# Refining a nanobody against an HTH HARE-type domain

A leucine on one of the target's helices sits where two loops of the starting nanobody converge, with aromatic rings and a valine gathered around it. The target is an HTH HARE-type domain-containing protein from Anaerolineae, and the sequence used may be just one domain of it.

Target sequence: MKILEPDYNSPPITDQALKILDVLQDKPGEWMKRKEIALALGKRRLTPYDIELLQRLCDEKLAEIGKRPNPTPIGFEYAYRAMSED

Starting nanobody: QVQLVETGGGLVQTGGSLRLSCKASGRTFYFMTLGWFRQAPGKERDFVAKITSSRDRRTYADSVKGRFTISRDNASNMVYLLMNNLKPEDTAVYYCAASRRVTLKSDSPEKYKYWGQGTQVTVSS

The two are predicted to dock like this:
């Protein structure tokens, strides 16, 4: 049974995960910050939904998340990259 | 790991039709590019068709355009090759192949990481 997304046009949810993964795979081995991913998607920033999709890609071992030091009060920011097939 | 299993091969007369099926394992099928290749005796493995993860882009070898159709069903983790108007030169072992890349532009078998065992298609005169 399809739940929330039968048909449809629920493809927008699934299509967005494809677009995000495609962006990461265009730069194999490179870590991308959230703002870099947003820019590659043609956006000013990632939405909460985009962040959720990044987490799903990591859960499926299609991508991985890392921390990078930065001068913010938190002291770091998240970055992502596609998992290697090799 | 991705496992692929082809079915649907057999013997068919010239002008006939067959549909090959390939079942893929795993939860990541939706994100993969899938393809079909074939290998005749004494020949290298040749590209037949591929379909991207979005189902929007299908690519065919010139020798099969208009006769073969690749499709996928993400709910069942299946990819298909419908082969119409078969000719003796279509005789080969047909292989299902997959890449974890959402978009794979190459038709080279070296770019596909996962392969099935193959299914024989024989087209008689």
């Amino acid at each position: 049974m399809k739940i929330l997304e039968p048909d449809y046009n629920s493809p927008p949810i699934t299509d967005q995960a494809l677009k995000i993964l495609d962006v990461l795979q265009d730069k194999p081995g490179e870590w991308m910050k959230r703002k870099e991913i947003a820019l590659a998607l043609g956006k000013r920033r990632l939405t909460p939904y985009d962040i959720e999709l990044l987490q799903r890609l990591c859960d499926e071992k299609l991508a991985e998340i890392g921390k990078r030091p930065n001068p913010t009060p938190i002291g770091f920011e998240y970055a992502y990259r596609a998992m290697s097939e090799d | 790991q991705v496992q692929l299993v082809e079915t649907g091969g057999g013997l068919v007369q010239t002008g006939g039709s067959l549909r090959l099926s390939c079942k893929a394992s795993g939860r990541t099928f939706y994100f993969m590019t899938l393809g079909w290749f074939r290998q005749a005796p004494g020949k290298e493995r040749d590209f037949v068709a591929k379909i991207t993860s979005s189902r929007d882009r299908r690519t065919y070898a010139d020798s099969v355009k208009g006769r073969f159709t690749i499709s996928r069903d993400n709910a069942s983790n299946m990819v298909y090759l419908l082969m119409n108007n078969l000719k003796p030169e279509d005789t080969a072992v047909y292989y299902c192949a997959a890449s974890r890349r959402v978009t794979l532009k190459s038709d080279s078998p070296e770019k596909y990481k996962y392969w099935g065992q193959g299914t024989q298609v024989t087209v008689s005169s």

Residues are numbered sequentially along each chain, not by an antibody scheme. All structures and binding outcomes here are predictions from modeling, not measurements.

That leucine is the target's Leu18, which forms a nonpolar patch with Ala17, Leu21, Leu57 and Leu62. The nanobody covers the patch with Tyr30 and Phe31 from CDR1 and Val102 from CDR3. Around it, CDR1 reaches the target's Glu60, while CDR3 makes polar contacts with the target's Asp22, Gln25, Glu85 and Asp86. Each trial mutates the best design so far, called the parent, and is compared with it.

## Trial 1: Y30T and F31M

Y30T with F31M seems to diminish predicted affinity. In CDR1, Tyr30 lies against the target's Thr14 and Leu18, whereas threonine only grazes Ile13 and Leu18. Methionine at 31 reaches the target's Ile13 but gives up Ala17 and Leu57, and the nanobody moves. Removing both rings probably leaves the patch less well covered. The starting design remains the parent.

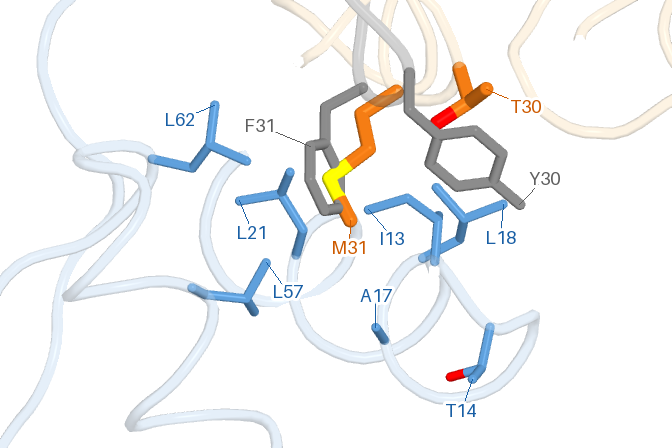
Y30T and F31M near target residues Thr14, Leu18, Leu21 and Leu62, with old side chains gray, new ones orange and the target's blue. In every panel, a dashed line is a polar contact in that particular model; the text goes by what most predictions agree on, which may be fewer bonds.

## Trial 2: R27Y and R100K

Note: R27Y with R100K is expected to weaken the complex with the target. Arg27 in CDR1 forms a salt bridge with the target's Glu60, which uncharged tyrosine cannot do. The ring rests on the target's Leu62 instead, and the binder's Thr28 loses that contact. Lys100 in CDR3 preserves the arginine's contacts, so suspicion falls on position 27. Neither mutation is kept.

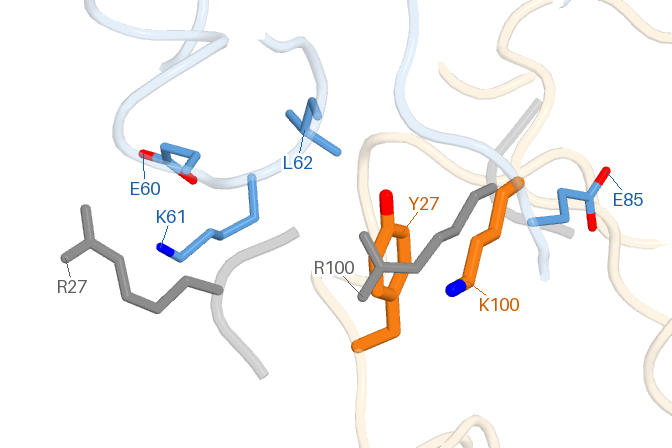
R27Y and R100K with target residues Glu60, Leu62 and Glu85.

## Trial 3: F31M and S54P

F31M with S54P on the target: probable impairment of predicted binding. Of the patch that Phe31 covers, methionine retains only the target's Leu62. In CDR2, Ser54 merely brushes the target's Leu18, while proline sits against both Asp15 and Leu18. The nanobody repositions, gaining a salt bridge from its Arg101 to the target's Asp26, but the gains apparently cannot offset the uncovered patch. The parent stands.

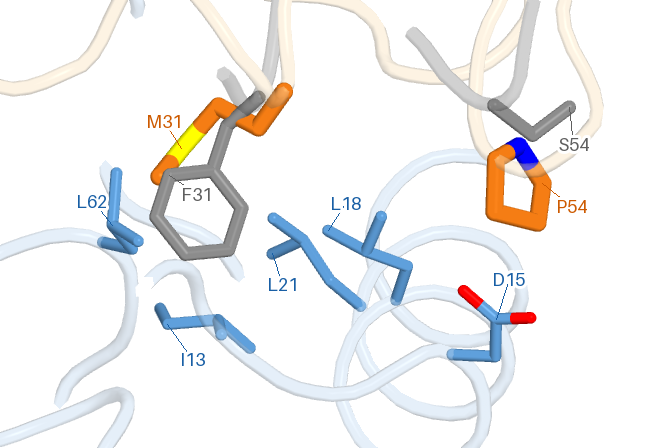
F31M and S54P near target residues Asp15, Leu18 and Leu62, with the old binder laid onto the new pose.

## Trial 4: T28I and R101Y

T28I with R101Y seems to diminish predicted affinity sharply. In the parent, Thr28 touches the target's Leu62, and Arg101 in CDR3 lies along the target's Gln25 and hydrogen-bonds to its backbone. The mutant cannot be placed reliably, so its contacts are unknown and the cause is uncertain. Both mutations are dropped.

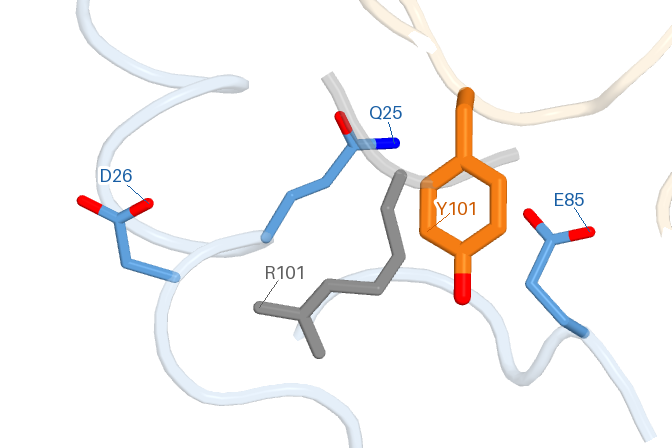
R101Y with target residues Gln25, Asp26 and Glu85.

## Trial 5: S53A

Note: S53A is expected to strengthen the complex with the target. Serine and alanine at this CDR2 position both only skim the target's Leu18, so the contacts do not explain the gain. Removing a hydroxyl beside a nonpolar side chain may help. Ala53 joins the parent.

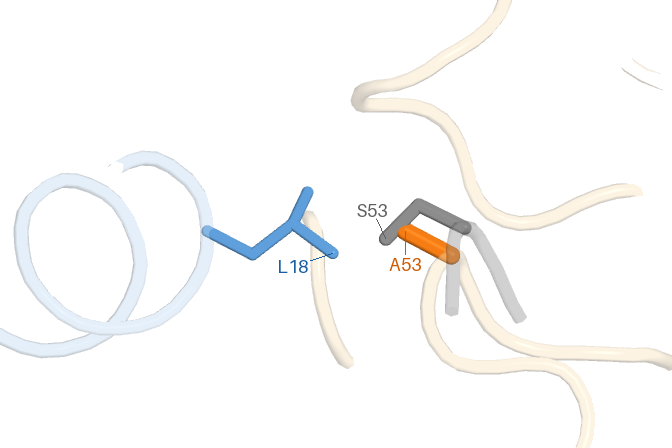
S53A beside the target's Leu18.

## Trial 6: F31Y and A53Y

F31Y with A53Y on the target: probable impairment of modeled binding. Tyr53 makes fuller contact with the target's Leu18 than alanine does, but Tyr31 holds only Leu62 of the patch. The binder's Tyr30 also loses the target's Asp15 and Leu18. A hydroxyl may be costly to bury at 31, or the ring at 53 may crowd its neighbors. The parent is unchanged.

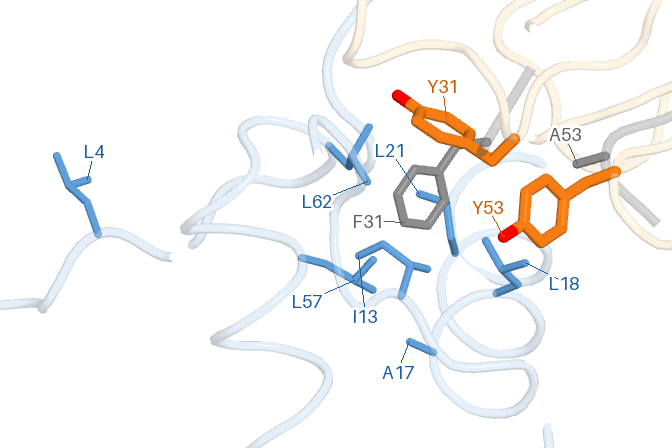
F31Y and A53Y near target residues Ala17, Leu18, Leu21, Leu57 and Leu62.

## Trial 7: R100K

R100K seems to leave predicted affinity intact. Either residue rests against the target's Glu85 and uses its backbone to hydrogen-bond with Gln25 and Glu85. Backbone bonds need no particular side chain, which may explain the tolerance. This also supports R27Y as the liability in trial 2. The parent keeps Arg100.

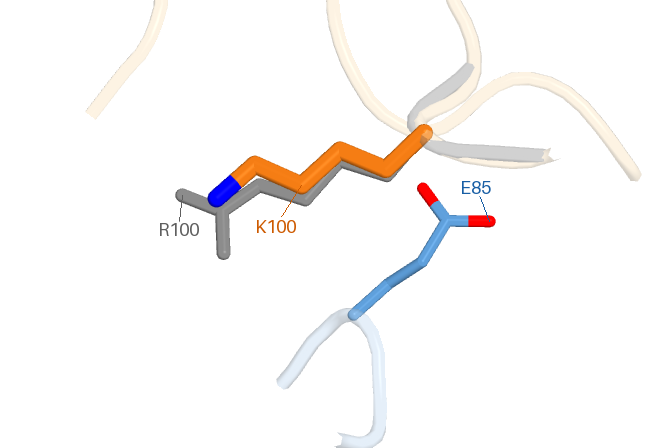
R100K beside the target's Glu85.

## Trial 8: T103R and K113P

Note: T103R with K113P is expected to strengthen the complex with the target. In CDR3, Thr103 offers a hydrogen bond to the target's Asp22, whereas the longer, positive arginine forms salt bridges with both Asp22 and Asp26. Pro113 touches the target's Glu85, as lysine did. The binder's Arg100 gains the target's Leu62, while Val102 loses Asp22. Charge pairing is a plausible explanation, though neither mutation is tested alone. Both are carried forward.

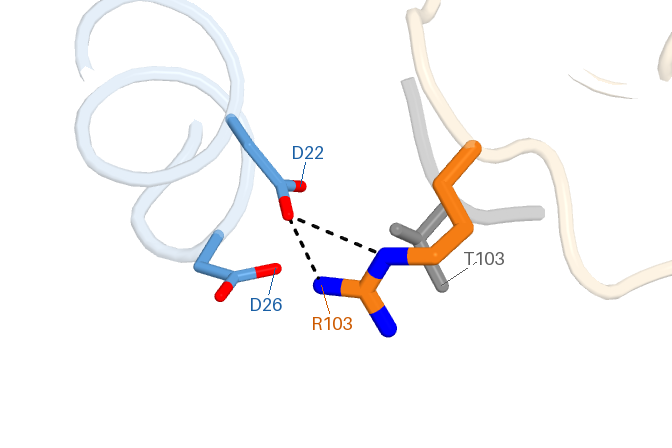
T103R with target residues Asp22 and Asp26.

## Trial 9: F31Y and R101G

F31Y with R101G on the target: probable severe impairment of predicted binding. The pair adds a hydroxyl to the ring covering the patch and removes the side chain that holds the target's Gln25. Glycine may also loosen CDR3. No trustworthy binding arrangement emerges, so these explanations remain guesses. The parent stays.

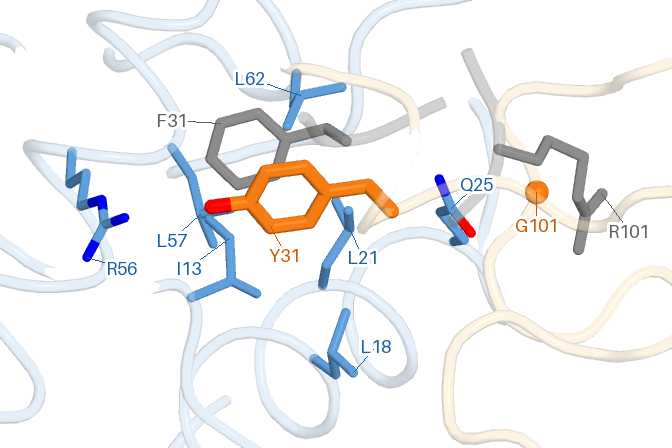
F31Y and R101G near target residues Leu18, Leu21, Gln25, Leu57 and Leu62.

## Trial 10: R27L and S99G

R27L with S99G seems to diminish predicted affinity greatly. Leucine cannot replace the salt bridge from Arg27 to the target's Glu60, and glycine lacks the hydroxyl of Ser99, which hydrogen-bonds to the target's Glu85. Neither new residue keeps a lasting contact. The nanobody shifts and its CDR1 rings lose some coverage, suggesting that these polar links help position it. Both mutations are discarded.

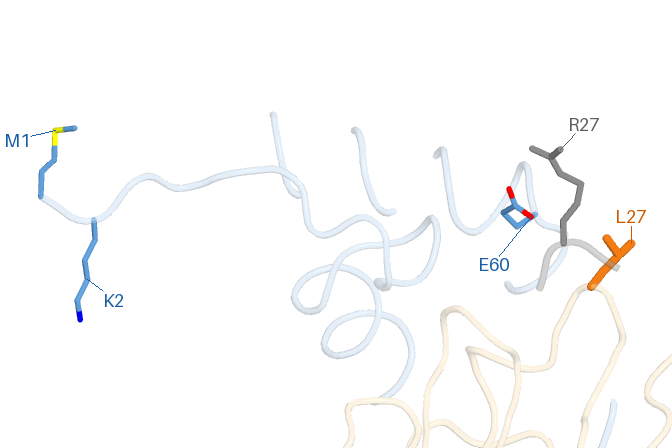
R27L with target residues Met1, Lys2 and Glu60.

## Trial 11: A53F and R101L

Note: A53F with R101L is expected to weaken the complex considerably. Phe53 presses on the target's Leu18, which alanine only skims. Leu101 still touches the target's Gln25 but cannot supply arginine's hydrogen bond to its backbone. The nanobody resettles, making some new CDR1 contacts but losing its salt bridge to the target's Glu60. Either mutation could be responsible, and neither is kept.

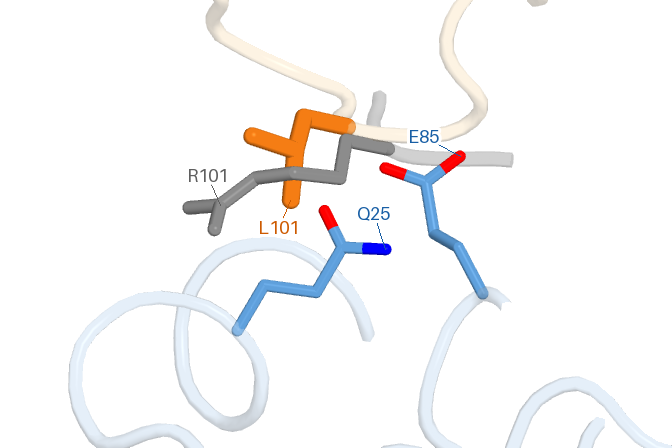
R101L with target residues Gln25 and Glu85.

## Trial 12: V102A and P113L

V102A with P113L on the target: probable major impairment of computed binding. Ala102 preserves the backbone hydrogen bond to the target's Gln25 but no longer reaches Leu18 and Leu21, probably leaving a gap where valine's branches sat. Leu113 has less contact with the target's Glu85 than proline, and the binder's Ser99 loses its bond there too. The parent is retained.

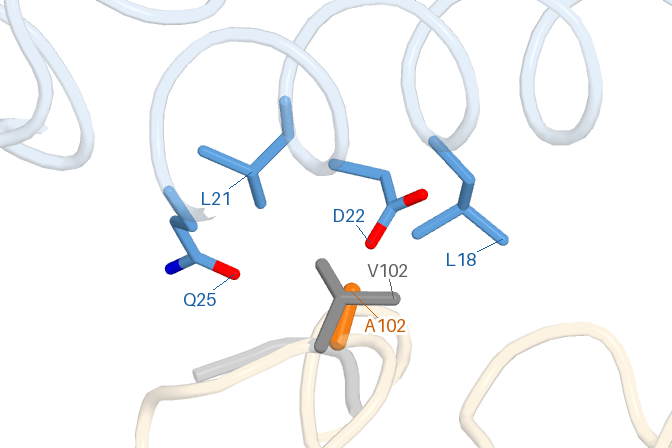
V102A among target residues Leu18, Leu21, Asp22 and Gln25.

## Trial 13: F31L and R100K

F31L with R100K seems to diminish predicted affinity steeply. Leu31 reaches only the target's Leu18. Arg100 in this parent also engages the target's Lys61, Leu62, Ser84 and Glu85, whereas Lys100 keeps just the backbone bond to Gln25. Since R100K was tolerated earlier, losing the ring is the likelier cause. The pair is set aside.

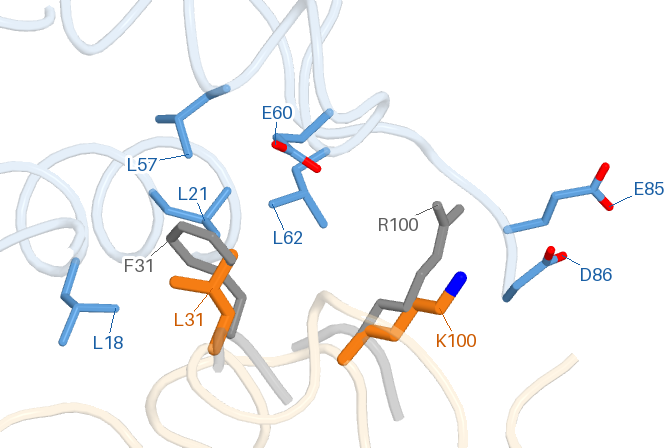
F31L and R100K near target residues Leu18, Leu21, Leu62 and Glu85.

## Trial 14: Y30H and A53F

Note: Y30H with A53F is expected to weaken the complex substantially. The smaller, more polar histidine fails to hold the target's Thr14 and Leu18 as Tyr30 does. Phe53 again leans on Leu18, while the binder's Thr28 loses the target's Leu62. A ring at 53 apparently does not replace the one at 30. The parent carries on.

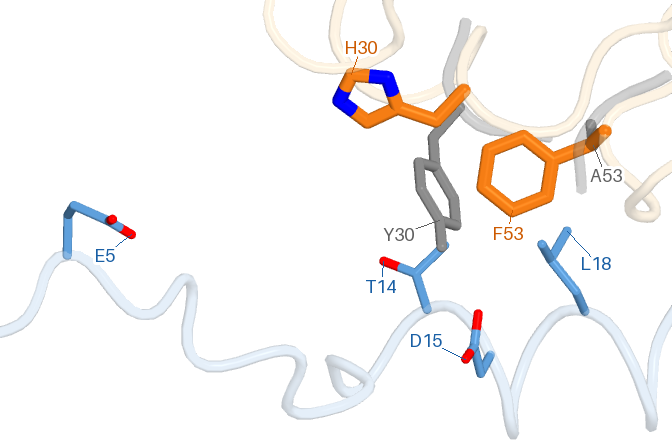
Y30H and A53F near target residues Thr14, Asp15 and Leu18.

## Trial 15: F31I

F31I on the target: probable impairment of predicted binding. Isoleucine keeps the target's Leu18, Leu21 and Leu62 but misses Ala17 and Leu57. The nanobody shifts, and its Tyr30 trades the target's Thr14 and Leu18 for Ile13. This single mutation suggests that shape matters here as well as hydrophobicity. Phe31 stays.

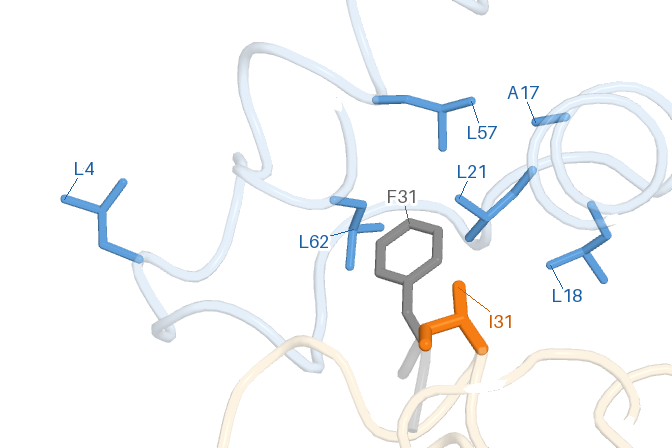
F31I among target residues Ala17, Leu18, Leu21, Leu57 and Leu62.

## Trial 16: S54I and R100K

S54I with R100K seems to enhance predicted affinity. Ser54 has no persistent contact in this parent, while isoleucine lies across the target's Leu18, Lys19 and Asp22. The binder's Val102 also regains Asp22. Lys100 gives up hydrogen bonds to the backbone of the target's Lys61 and Ser84 but keeps the other contacts. Because R100K alone was neutral in an earlier parent, the added nonpolar surface at 54 is the likelier benefit. Both mutations enter the parent.

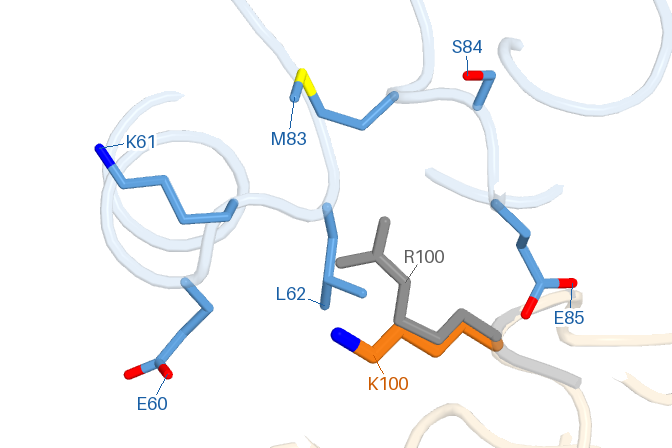
R100K near target residues Lys61, Leu62, Ser84 and Glu85.

## Trial 17: F31L

Note: F31L is expected to weaken the complex greatly. Leucine touches the target's Ile13 and Leu62, abandoning the rest of the patch. The binder's Arg27, Thr28 and Tyr30 lose contacts as well, so the phenylalanine ring probably helps seat all of CDR1. The parent keeps it.

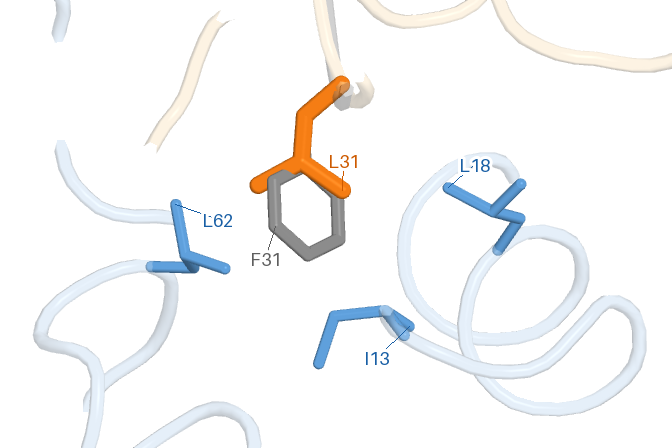
F31L near target residues Ile13, Leu18 and Leu62, with the old binder laid onto the new pose.

## Trial 18: A53G

A53G on the target: probable major impairment of modeled binding. Glycine loses alanine's light touch on the target's Leu18, which seems too little to explain the drop. The binder's Arg27, Thr28 and Tyr30 also lose contacts, although Tyr30 gains a bond to the backbone of the target's Ile13. A more flexible CDR2 may support CDR1 less well. Ala53 remains.

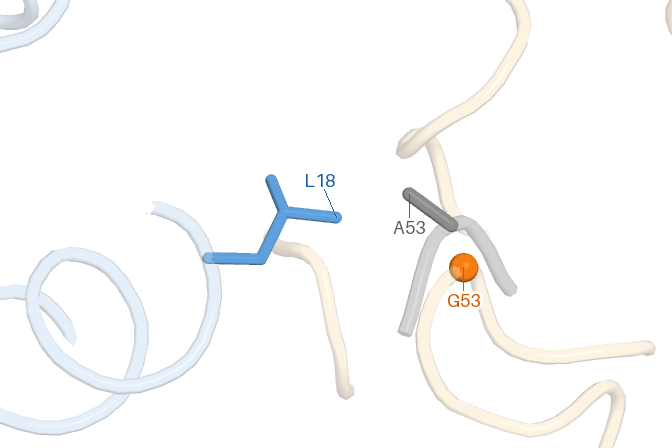
A53G beside the target's Leu18.

## Trial 19: Y30I and V102N

Y30I with V102N seems to diminish predicted affinity markedly. Ile30 touches the target's Thr14 but loses Leu18, along with tyrosine's hydrogen bonds to Thr14 and Asp15. Asn102 gains a bond to the backbone of the target's Leu18 but loses Leu21, and its polar amide probably suits the patch poorly. Neither mutation is adopted.

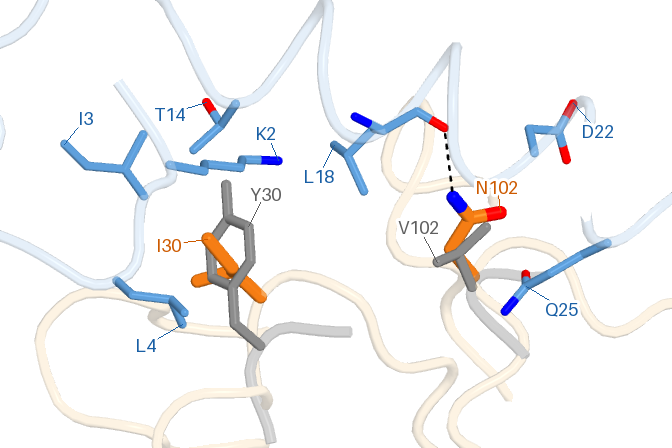
Y30I and V102N near target residues Thr14, Leu18, Asp22 and Gln25.

## The resulting design

The best design comes from trial 16 and carries S53A, S54I, R100K, T103R and K113P. It is predicted to bind far better than the start, with a confidently modeled interface.

Final nanobody: QVQLVETGGGLVQTGGSLRLSCKASGRTFYFMTLGWFRQAPGKERDFVAKITAIRDRRTYADSVKGRFTISRDNASNMVYLLMNNLKPEDTAVYYCAASKRVRLKSDSPEKYPYWGQGTQVTVSS

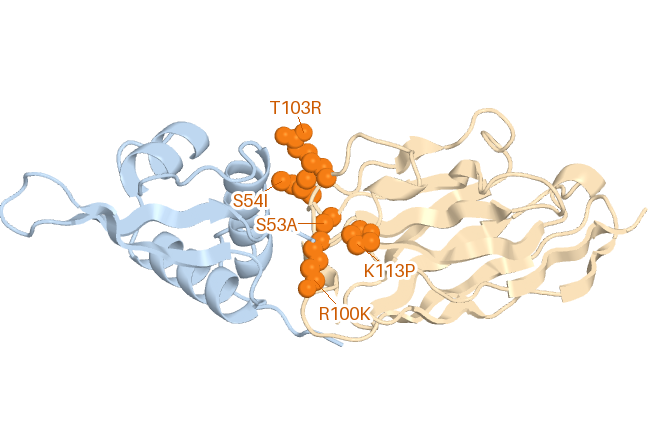
The whole final complex, with the target pale blue, the binder pale orange and the side chains that differ from the start as orange spheres.

## What this target wants from a binder

The predictions favor close nonpolar coverage of the patch around the target's Leu18. Phenylalanine at binder position 31 has the strongest support, since isoleucine and leucine each fare worse on their own. Tyr30, Val102 and Ile54 complete the coverage, though the evidence for them comes from paired mutations. Position 53 favors alanine over serine or glycine, and aromatic rings there appear only in losing pairs.

Around the patch, the predictions favor positive charges and hydrogen bonds. The binder's Arg27 pairs with the target's Glu60, Arg103 with Asp22 and Asp26, Arg101 with the backbone of Gln25, and Ser99 with Glu85. Binder position 100 can take arginine or lysine, and Pro113 is compatible with the best design.

The models argue against replacing the CDR1 rings, making position 102 smaller or polar, placing glycine at 53, or removing the polar links at 27, 99 and 101. New contacts elsewhere do not reliably make up for an uncovered patch.